User: What is the target, and where does the binder sit? The binder is a nanobody, and both chains are numbered sequentially.

Target: MIEKIAHIGIAVRDIEKHLSLYRDVMGMKVGERVKVPDQGVEVVFLETGDTKIELLQPLNEDANINKFLEKRGEGQHHICLEVDDIEAELRKLEENGIQLIDKKPRKGACGEMVAFLHPKSTGGVLIELEQKKK

Starting nanobody: QVQLQESGGGLVQAGGSLRLSCAAAGRIDSNWNIGWFRQAPGKEREFVGTMNWVSGSTYYADSVKGRFIISRDNAKNTVYLQMNSLKPEDTAVYYCAALYFNEYGVRTLAYWGQGTQVTVSS

This is the structural model for those sequences.
Amino acid sequence: MIEKIAHIGIAVRDIEKHLSLYRDVMGMKVGERVKVPDQGVEVVFLETGDTKIELLQPLNEDANINKFLEKRGEGQHHICLEVDDIEAELRKLEENGIQLIDKKPRKGACGEMVAFLHPKSTGGVLIELEQKKK
Amino acid sequence: QVQLQESGGGLVQAGGSLRLSCAAAGRIDSNWNIGWFRQAPGKEREFVGTMNWVSGSTYYADSVKGRFIISRDNAKNTVYLQMNSLKPEDTAVYYCAALYFNEYGVRTLAYWGQGTQVTVSS
Repeated sequence: MIEKIAHIGIAVRDIEKHLSLYRDVMGMKVGERVKVPDQGVEVVFLETGDTKIELLQPLNEDANINKFLEKRGEGQHHICLEVDDIEAELRKLEENGIQLIDKKPRKGACGEMVAFLHPKSTGGVLIELEQKKK
Repeated sequence: QVQLQESGGGLVQAGGSLRLSCAAAGRIDSNWNIGWFRQAPGKEREFVGTMNWVSGSTYYADSVKGRFIISRDNAKNTVYLQMNSLKPEDTAVYYCAALYFNEYGVRTLAYWGQGTQVTVSS
């Protein structure tokens, strides 16, 4: 089952510039900040009750997320949905003809099991599933 | 599909050097990085370094920065990991990986080689 929105990812060019709004003006608490070298990004989480905002910044000028930023600009990048059983959800989605990027779960930025749906099946929204910690 | 074959592992004394090779087969373009990872016994696989296939831009883990160098042979589909000033804690099975990134800049595929053992004796 889908439990909740785990986080909303926002692609940015510079985390610190955006923290001036979220942390300094809006007063949000800054959570975990993590480098994810195999994805080419640095991320920081902003706490908002039961969900989070995740800011994603390129690690360098050649990081692959720069292709997104050049084409789409800064803005919403993905929605992450927490699920109780990621393998069961992936089977259900596939059985219902939903295209998957990840047919099997993989480890995400913080070690949690994740999988992406293909945007062609979701109206162009990049959706990530994240396994609820048991 | 991308196929990877590592070679060049072995036994080396602390302070020594070793060069690993990763031969890649398949279609690879600017959407791919070739990365090096390692796994010591009883530990999780950890990131060592990565190179964008076309641009040649690299990024390294702090634990190896300045000691390890990733390069590519322009005449071959081969990526190298030059390991200098080796320490006993560098002992691990080393894997190369081909990492594909979609239009969102998200890694959506990873192909792994079989691994090559590096042992650094004190």

Advisor: The target is a methylmalonyl-CoA epimerase, or possibly one domain of it, from a Zixibacteria bacterium. Its site includes helical residues around D38 and N64, the loop residue D62, a largely hydrophobic patch with F68, F116 and L126, and basic R106 and K107. All structures and outcomes here are computed, not measured.

User: If the binder mutation S57N were made, would binding suffer?

Advisor: Yes, it is predicted to. S57 in CDR2 hydrogen-bonds to target D62 and rests against it. Asparagine can also donate hydrogen bonds, but this design has no reliable pose, perhaps because the larger side chain lacks room.

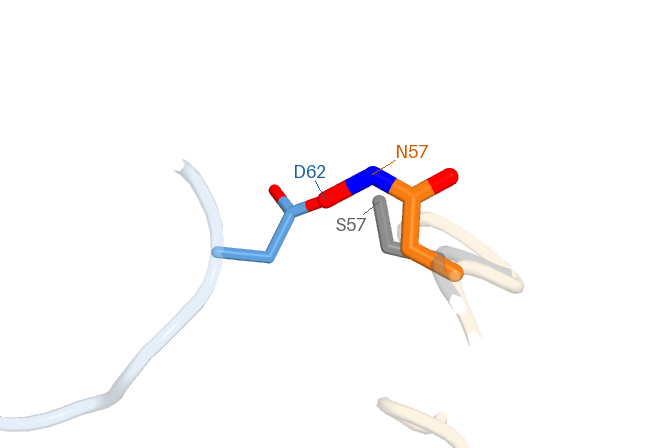
S57N beside target D62, with the old side chain gray, the new one orange and target residues blue. Throughout, dashed lines are the polar contacts of just the one model drawn; only those that persist from model to model count as bonds in the text.

User: Are N31W, E103D and Y104Q together likely to strengthen binding?

Advisor: No, they probably weaken it greatly. N31 in CDR1 hydrogen-bonds to target K67, and E103 in CDR3 grazes F68. Y104 lies against target F68, H77, P119 and L126, with hydrogen bonds to H77 and the G124 backbone. The design cannot be placed with confidence, and no single mutation can be blamed.

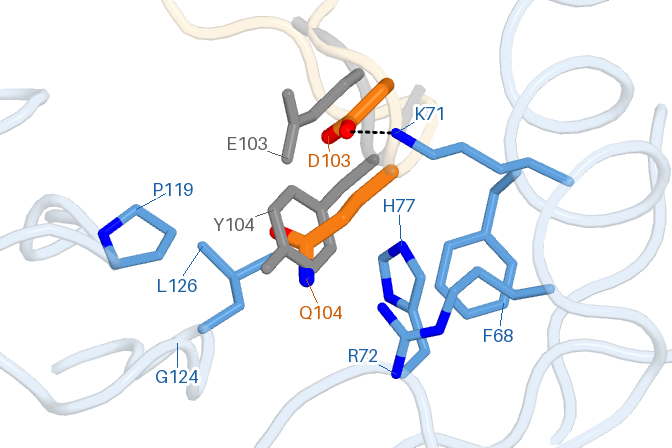
Y104Q and E103D near target F68, H77, P119 and L126.

User: Estimate whether S55T improves, impairs or maintains binding.

Advisor: It likely maintains it. Serine and threonine both just brush target D62, so the extra methyl group seems to matter little. The parent sequence stays the same.

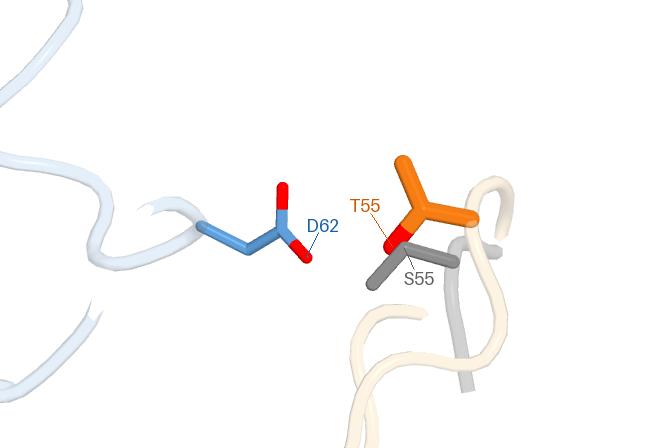
S55T beside target D62.

User: Is V106P predicted to improve on the parent sequence?

Advisor: No, it is a large step backward. Binder V106 makes a hydrophobic contact with target F116, while the proline design finds no dependable pose. Proline restricts the backbone and removes its NH, which may distort CDR3.

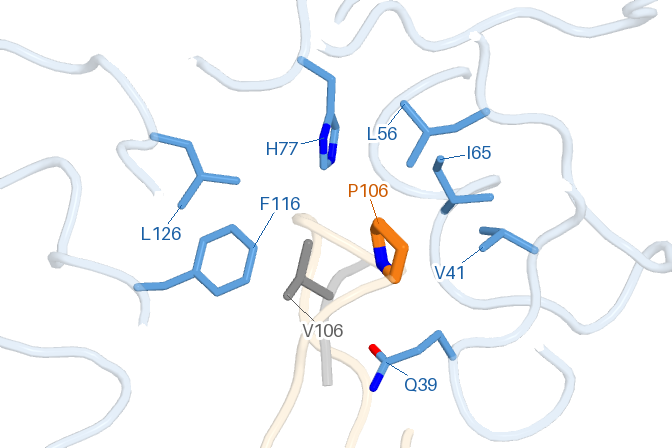
V106P among target H77, F116 and L126.

User: Would F101A hurt how this binder sticks?

Advisor: Yes, it is predicted to hurt. The ring of binder F101 lies against target D38, Q39 and N64. With alanine the pose becomes uncertain, plausibly because a methyl group cannot cover that surface.

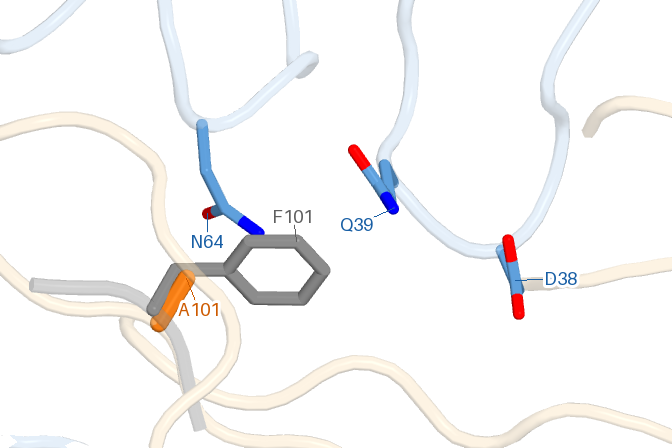
F101A near target D38, Q39 and N64.

User: For Y104N, which way does binding move?

Advisor: Downward, in the prediction. Asparagine lacks the ring that spans target F68, H77, P119 and L126, and no trustworthy pose emerges. This parent sequence seems to depend on the tyrosine's contacts.

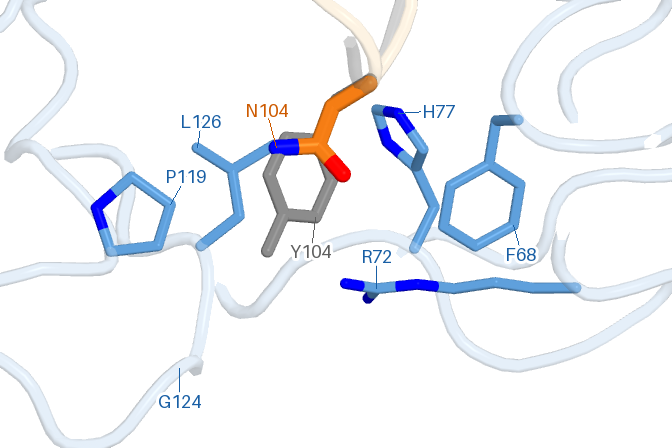
Y104N facing target F68, H77, P119 and L126.

User: If S57G were made, would binding suffer?

Advisor: No, predicted binding actually improves, and S57G enters the parent sequence. Glycine gives up the hydrogen bond to target D62 and hardly meets that residue. The contacts don't explain the gain, though extra room or backbone flexibility might.

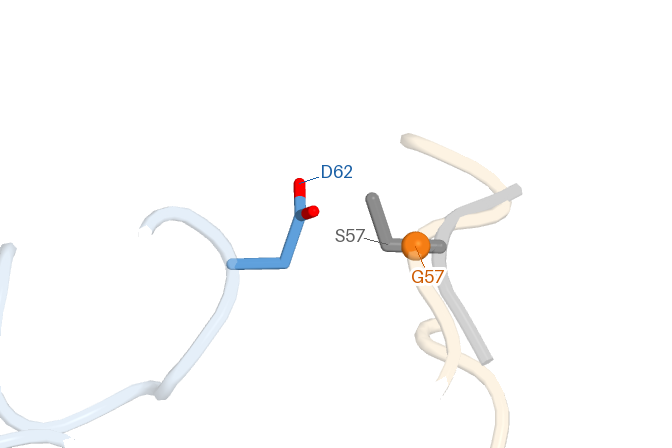
S57G next to target D62.

User: Are T108V, L109S and A110E likely to strengthen binding?

Advisor: No, they are probably neutral, and they are not kept. Valine resembles threonine in shape and sits against target I101 just as T108 does. Binder positions 109 and 110 make no lasting target contact before or after.

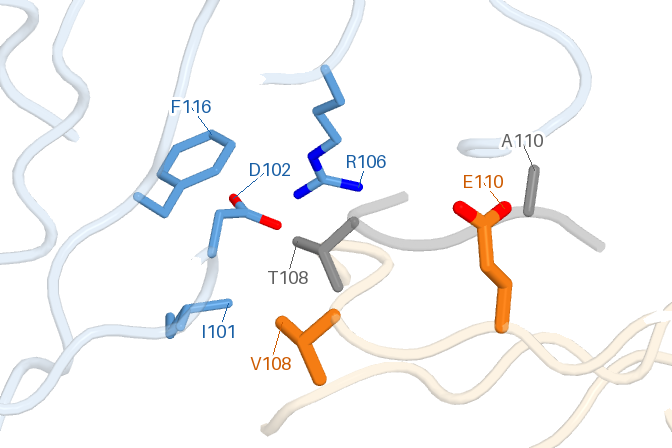
T108V and A110E near target I101, D102, R106 and F116.

User: Estimate the effect of combining S30W, N31W and R107Q.

Advisor: It likely impairs binding severely. S30 and N31 both hydrogen-bond to target K67, and binder R107 forms a salt bridge with target D38. The design has no convincing pose. Added bulk in CDR1 or the lost charge could be responsible.

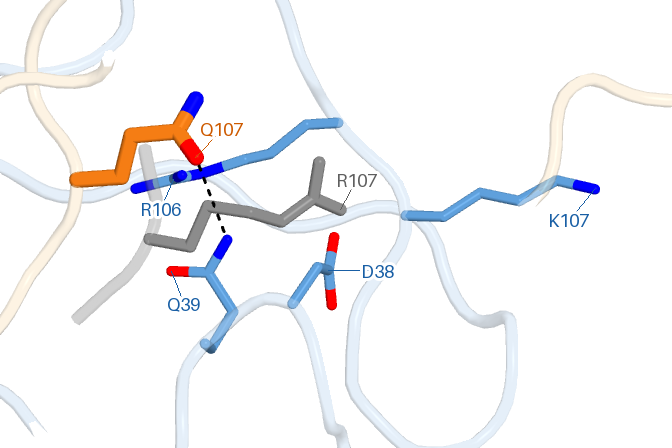
R107Q near target D38, Q39, R106 and K107.

User: Is a design with N52R, Y59R and R107T predicted to beat the parent sequence?

Advisor: Yes, it is an improvement, and all three are carried forward. In CDR2, N52 only skims target N64, whereas R52 lies against D62. Y59 rests on target P37 and L59, whereas R59 hydrogen-bonds to the P37 and D38 backbone and contacts G40. T107 gives up the salt bridge to target D38 and makes a backbone hydrogen bond to R106.

The pose also shifts. Binder F101 leaves target Q39 for K67, E103 gains a backbone hydrogen bond with F68, and S30 loses its bond to K67. Arginines plausibly suit the acidic surface near CDR2, but no mutation can be credited alone.

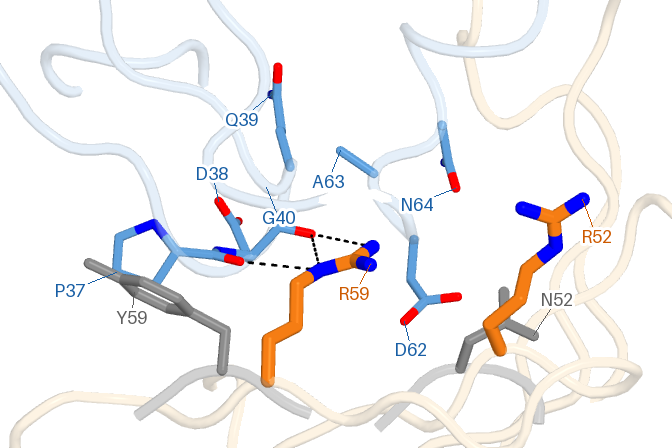
Y59R and N52R near target P37, D38, G40 and D62.

User: Would F101V, Y104H and G105N hurt binding?

Advisor: Yes, they are predicted to hurt badly. Binder F101 now contacts target N64 and K67, Y104 also reaches R72, and the G105 backbone hydrogen-bonds to N64. The model cannot settle on a pose. Shrinking both aromatics could remove packing, while a side chain at 105 might crowd the target helix.

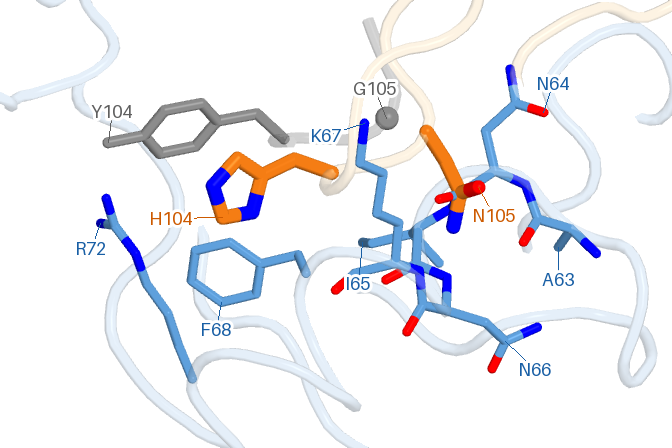
Y104H and G105N laid onto the parent's pose, near target N64, K67, F68 and R72.

User: For R52K, T58S and N102H, which way does binding move?

Advisor: Sharply downward, by prediction, with no credible pose. Binder R52 lies against target D62, while T58 only grazes N60, and N102 grazes K67 and I101. Lysine keeps the charge but lacks arginine's flat guanidinium group, which might matter, although the other mutations cloud that reading.

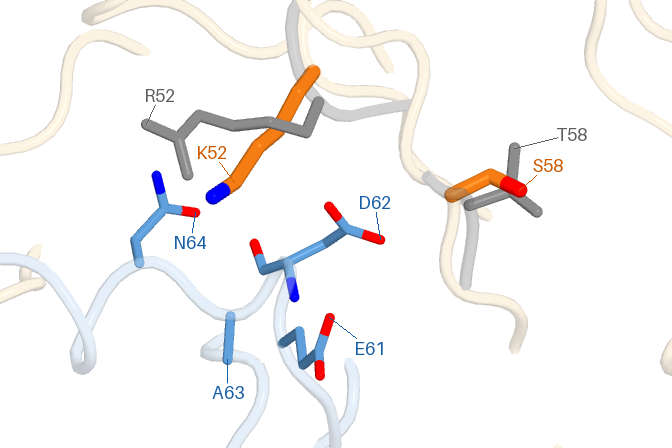
R52K and T58S near target E61, D62, A63 and N64.

User: If G57K were made, would binding suffer?

Advisor: Yes, predicted binding suffers greatly. Lysine makes fuller contact with target D62 than glycine does, but the binder loses hydrogen bonds from R59 to D38 and from G105 to N64, along with N31's contact with K67. Despite the complementary charge, bulk here appears to unsettle the wider interface.

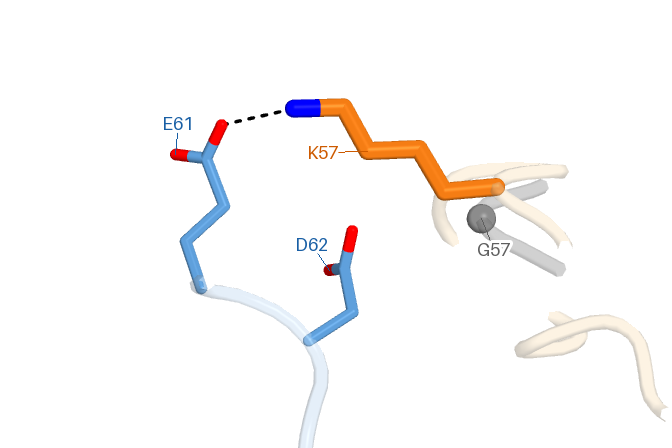
G57K beside target E61 and D62.

User: Is L99R likely to strengthen binding?

Advisor: Yes, likely, and it joins the parent sequence. L99 in CDR3 has no consistent target contact in the shifted pose. Arginine reaches target D38 and forms a salt bridge, probably supplying the partner that this acid lost with R107T. Binder R59 also trades its contact with target G40 for a hydrogen bond to the D62 backbone.

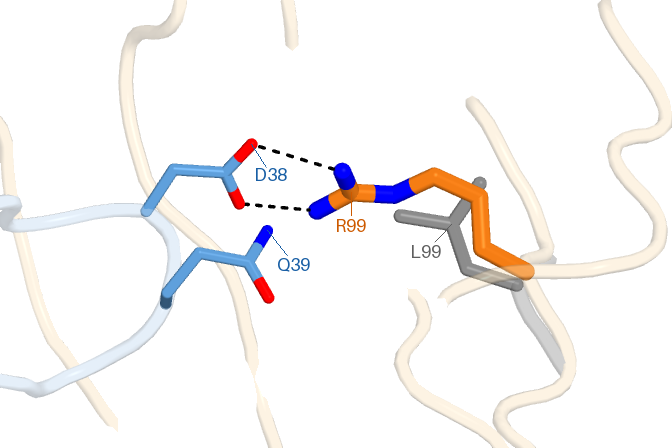
L99R near target D38 and Q39.

User: Estimate the effect of Y104N on this parent sequence.

Advisor: It likely maintains binding, and the parent keeps Y104. Asparagine retains the backbone hydrogen bond to target H77 and contact with L126, but loses F68, R72, P119 and G124. Binder E103 gains a salt bridge with target K71. That bridge and the mutations adopted since may explain why a previously costly change is now tolerated.

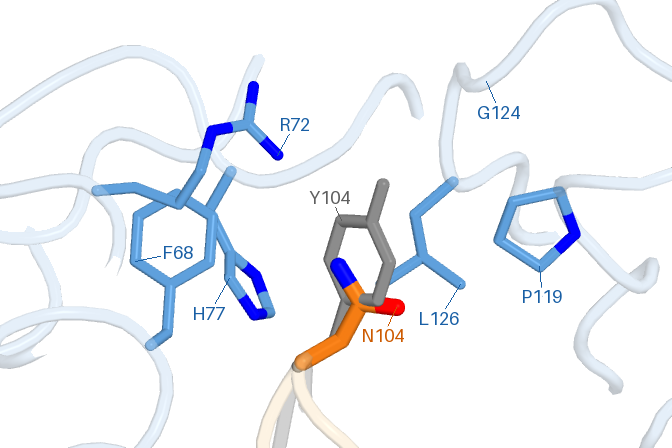
Y104N near target F68, R72, H77 and L126.

User: Is a design with G57R, R59Y and G105Y predicted to be an improvement?

Advisor: No, it is a major step backward, and its pose is unresolved. Tyrosine probably cannot reproduce R59's hydrogen bonds to target N64 and the backbone of P37, D38 and D62. Large side chains also replace the glycines beside target D62 and N64. Any of these could contribute.

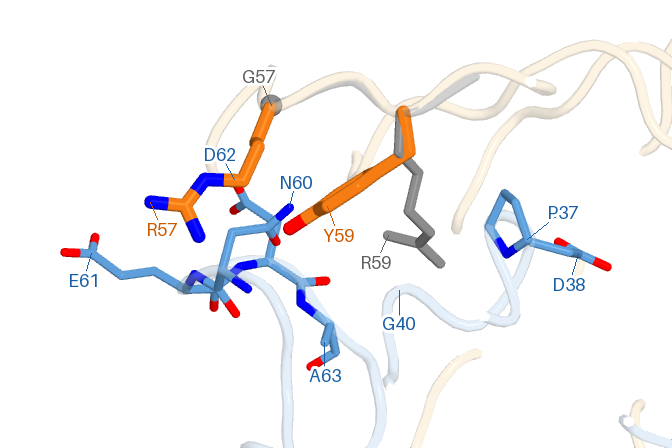
R59Y and G57R laid onto the parent's pose, near target P37, D38 and D62.

User: Would F101L, T107P and T108V hurt binding?

Advisor: Yes, they are predicted to hurt considerably. Local contacts survive: binder L101 still meets target N64 and K67, adding a backbone hydrogen bond to K67, while P107 bonds to R106 and V108 rests on I101. Binder G105 does lose its bond to target N64, but the contacts hardly explain so large a drop. T108V was tolerated in an earlier combination, so suspicion leans toward the proline or the lost ring.

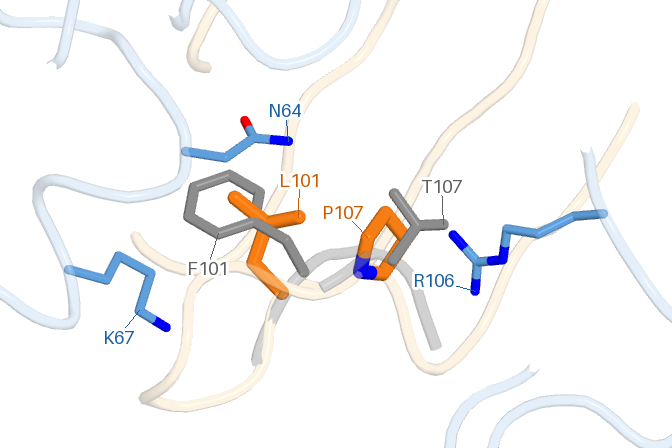
F101L and T107P near target N64, K67 and R106.

User: Which design is best overall?

Advisor: It is the one carrying N52R, S57G, Y59R, L99R and R107T. It is predicted to bind far better than the start, with a confidently modelled interface.

Final nanobody: QVQLQESGGGLVQAGGSLRLSCAAAGRIDSNWNIGWFRQAPGKEREFVGTMRWVSGGTRYADSVKGRFIISRDNAKNTVYLQMNSLKPEDTAVYYCAARYFNEYGVTTLAYWGQGTQVTVSS

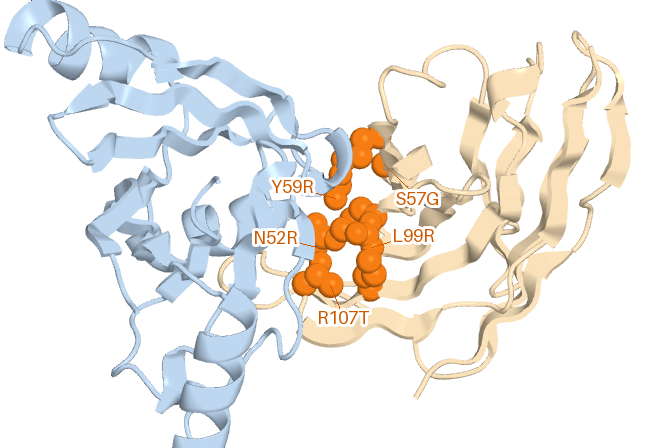
The final complex, with the target pale blue, the binder pale orange and side chains that differ from the start as orange spheres.

User: What does this target want from a binder?

Advisor: The predictions favor arginines facing its acidic residues: binder R99 pairing with target D38, R59 bonding to the backbone around D38 and D62, and R52 against D62. The evidence is cleanest for R99, since the other two arrive in a combination. Binder E44 supplies the opposite charge for target K107.

In CDR3, they favor phenylalanine at binder 101 against target N64 and K67, and valine at 106 against target I101, F116 and L126. Binder Y104 covers the patch around target F68 and H77, although asparagine does about as well once the rest of the interface is improved.

They disfavor enlarging binder 57, where glycine does best and even a positive charge fares poorly, as well as alanine at 101 and proline at 106. Tryptophan at 31, side chains at 105 and proline at 107 also look risky, though these appear only in combinations.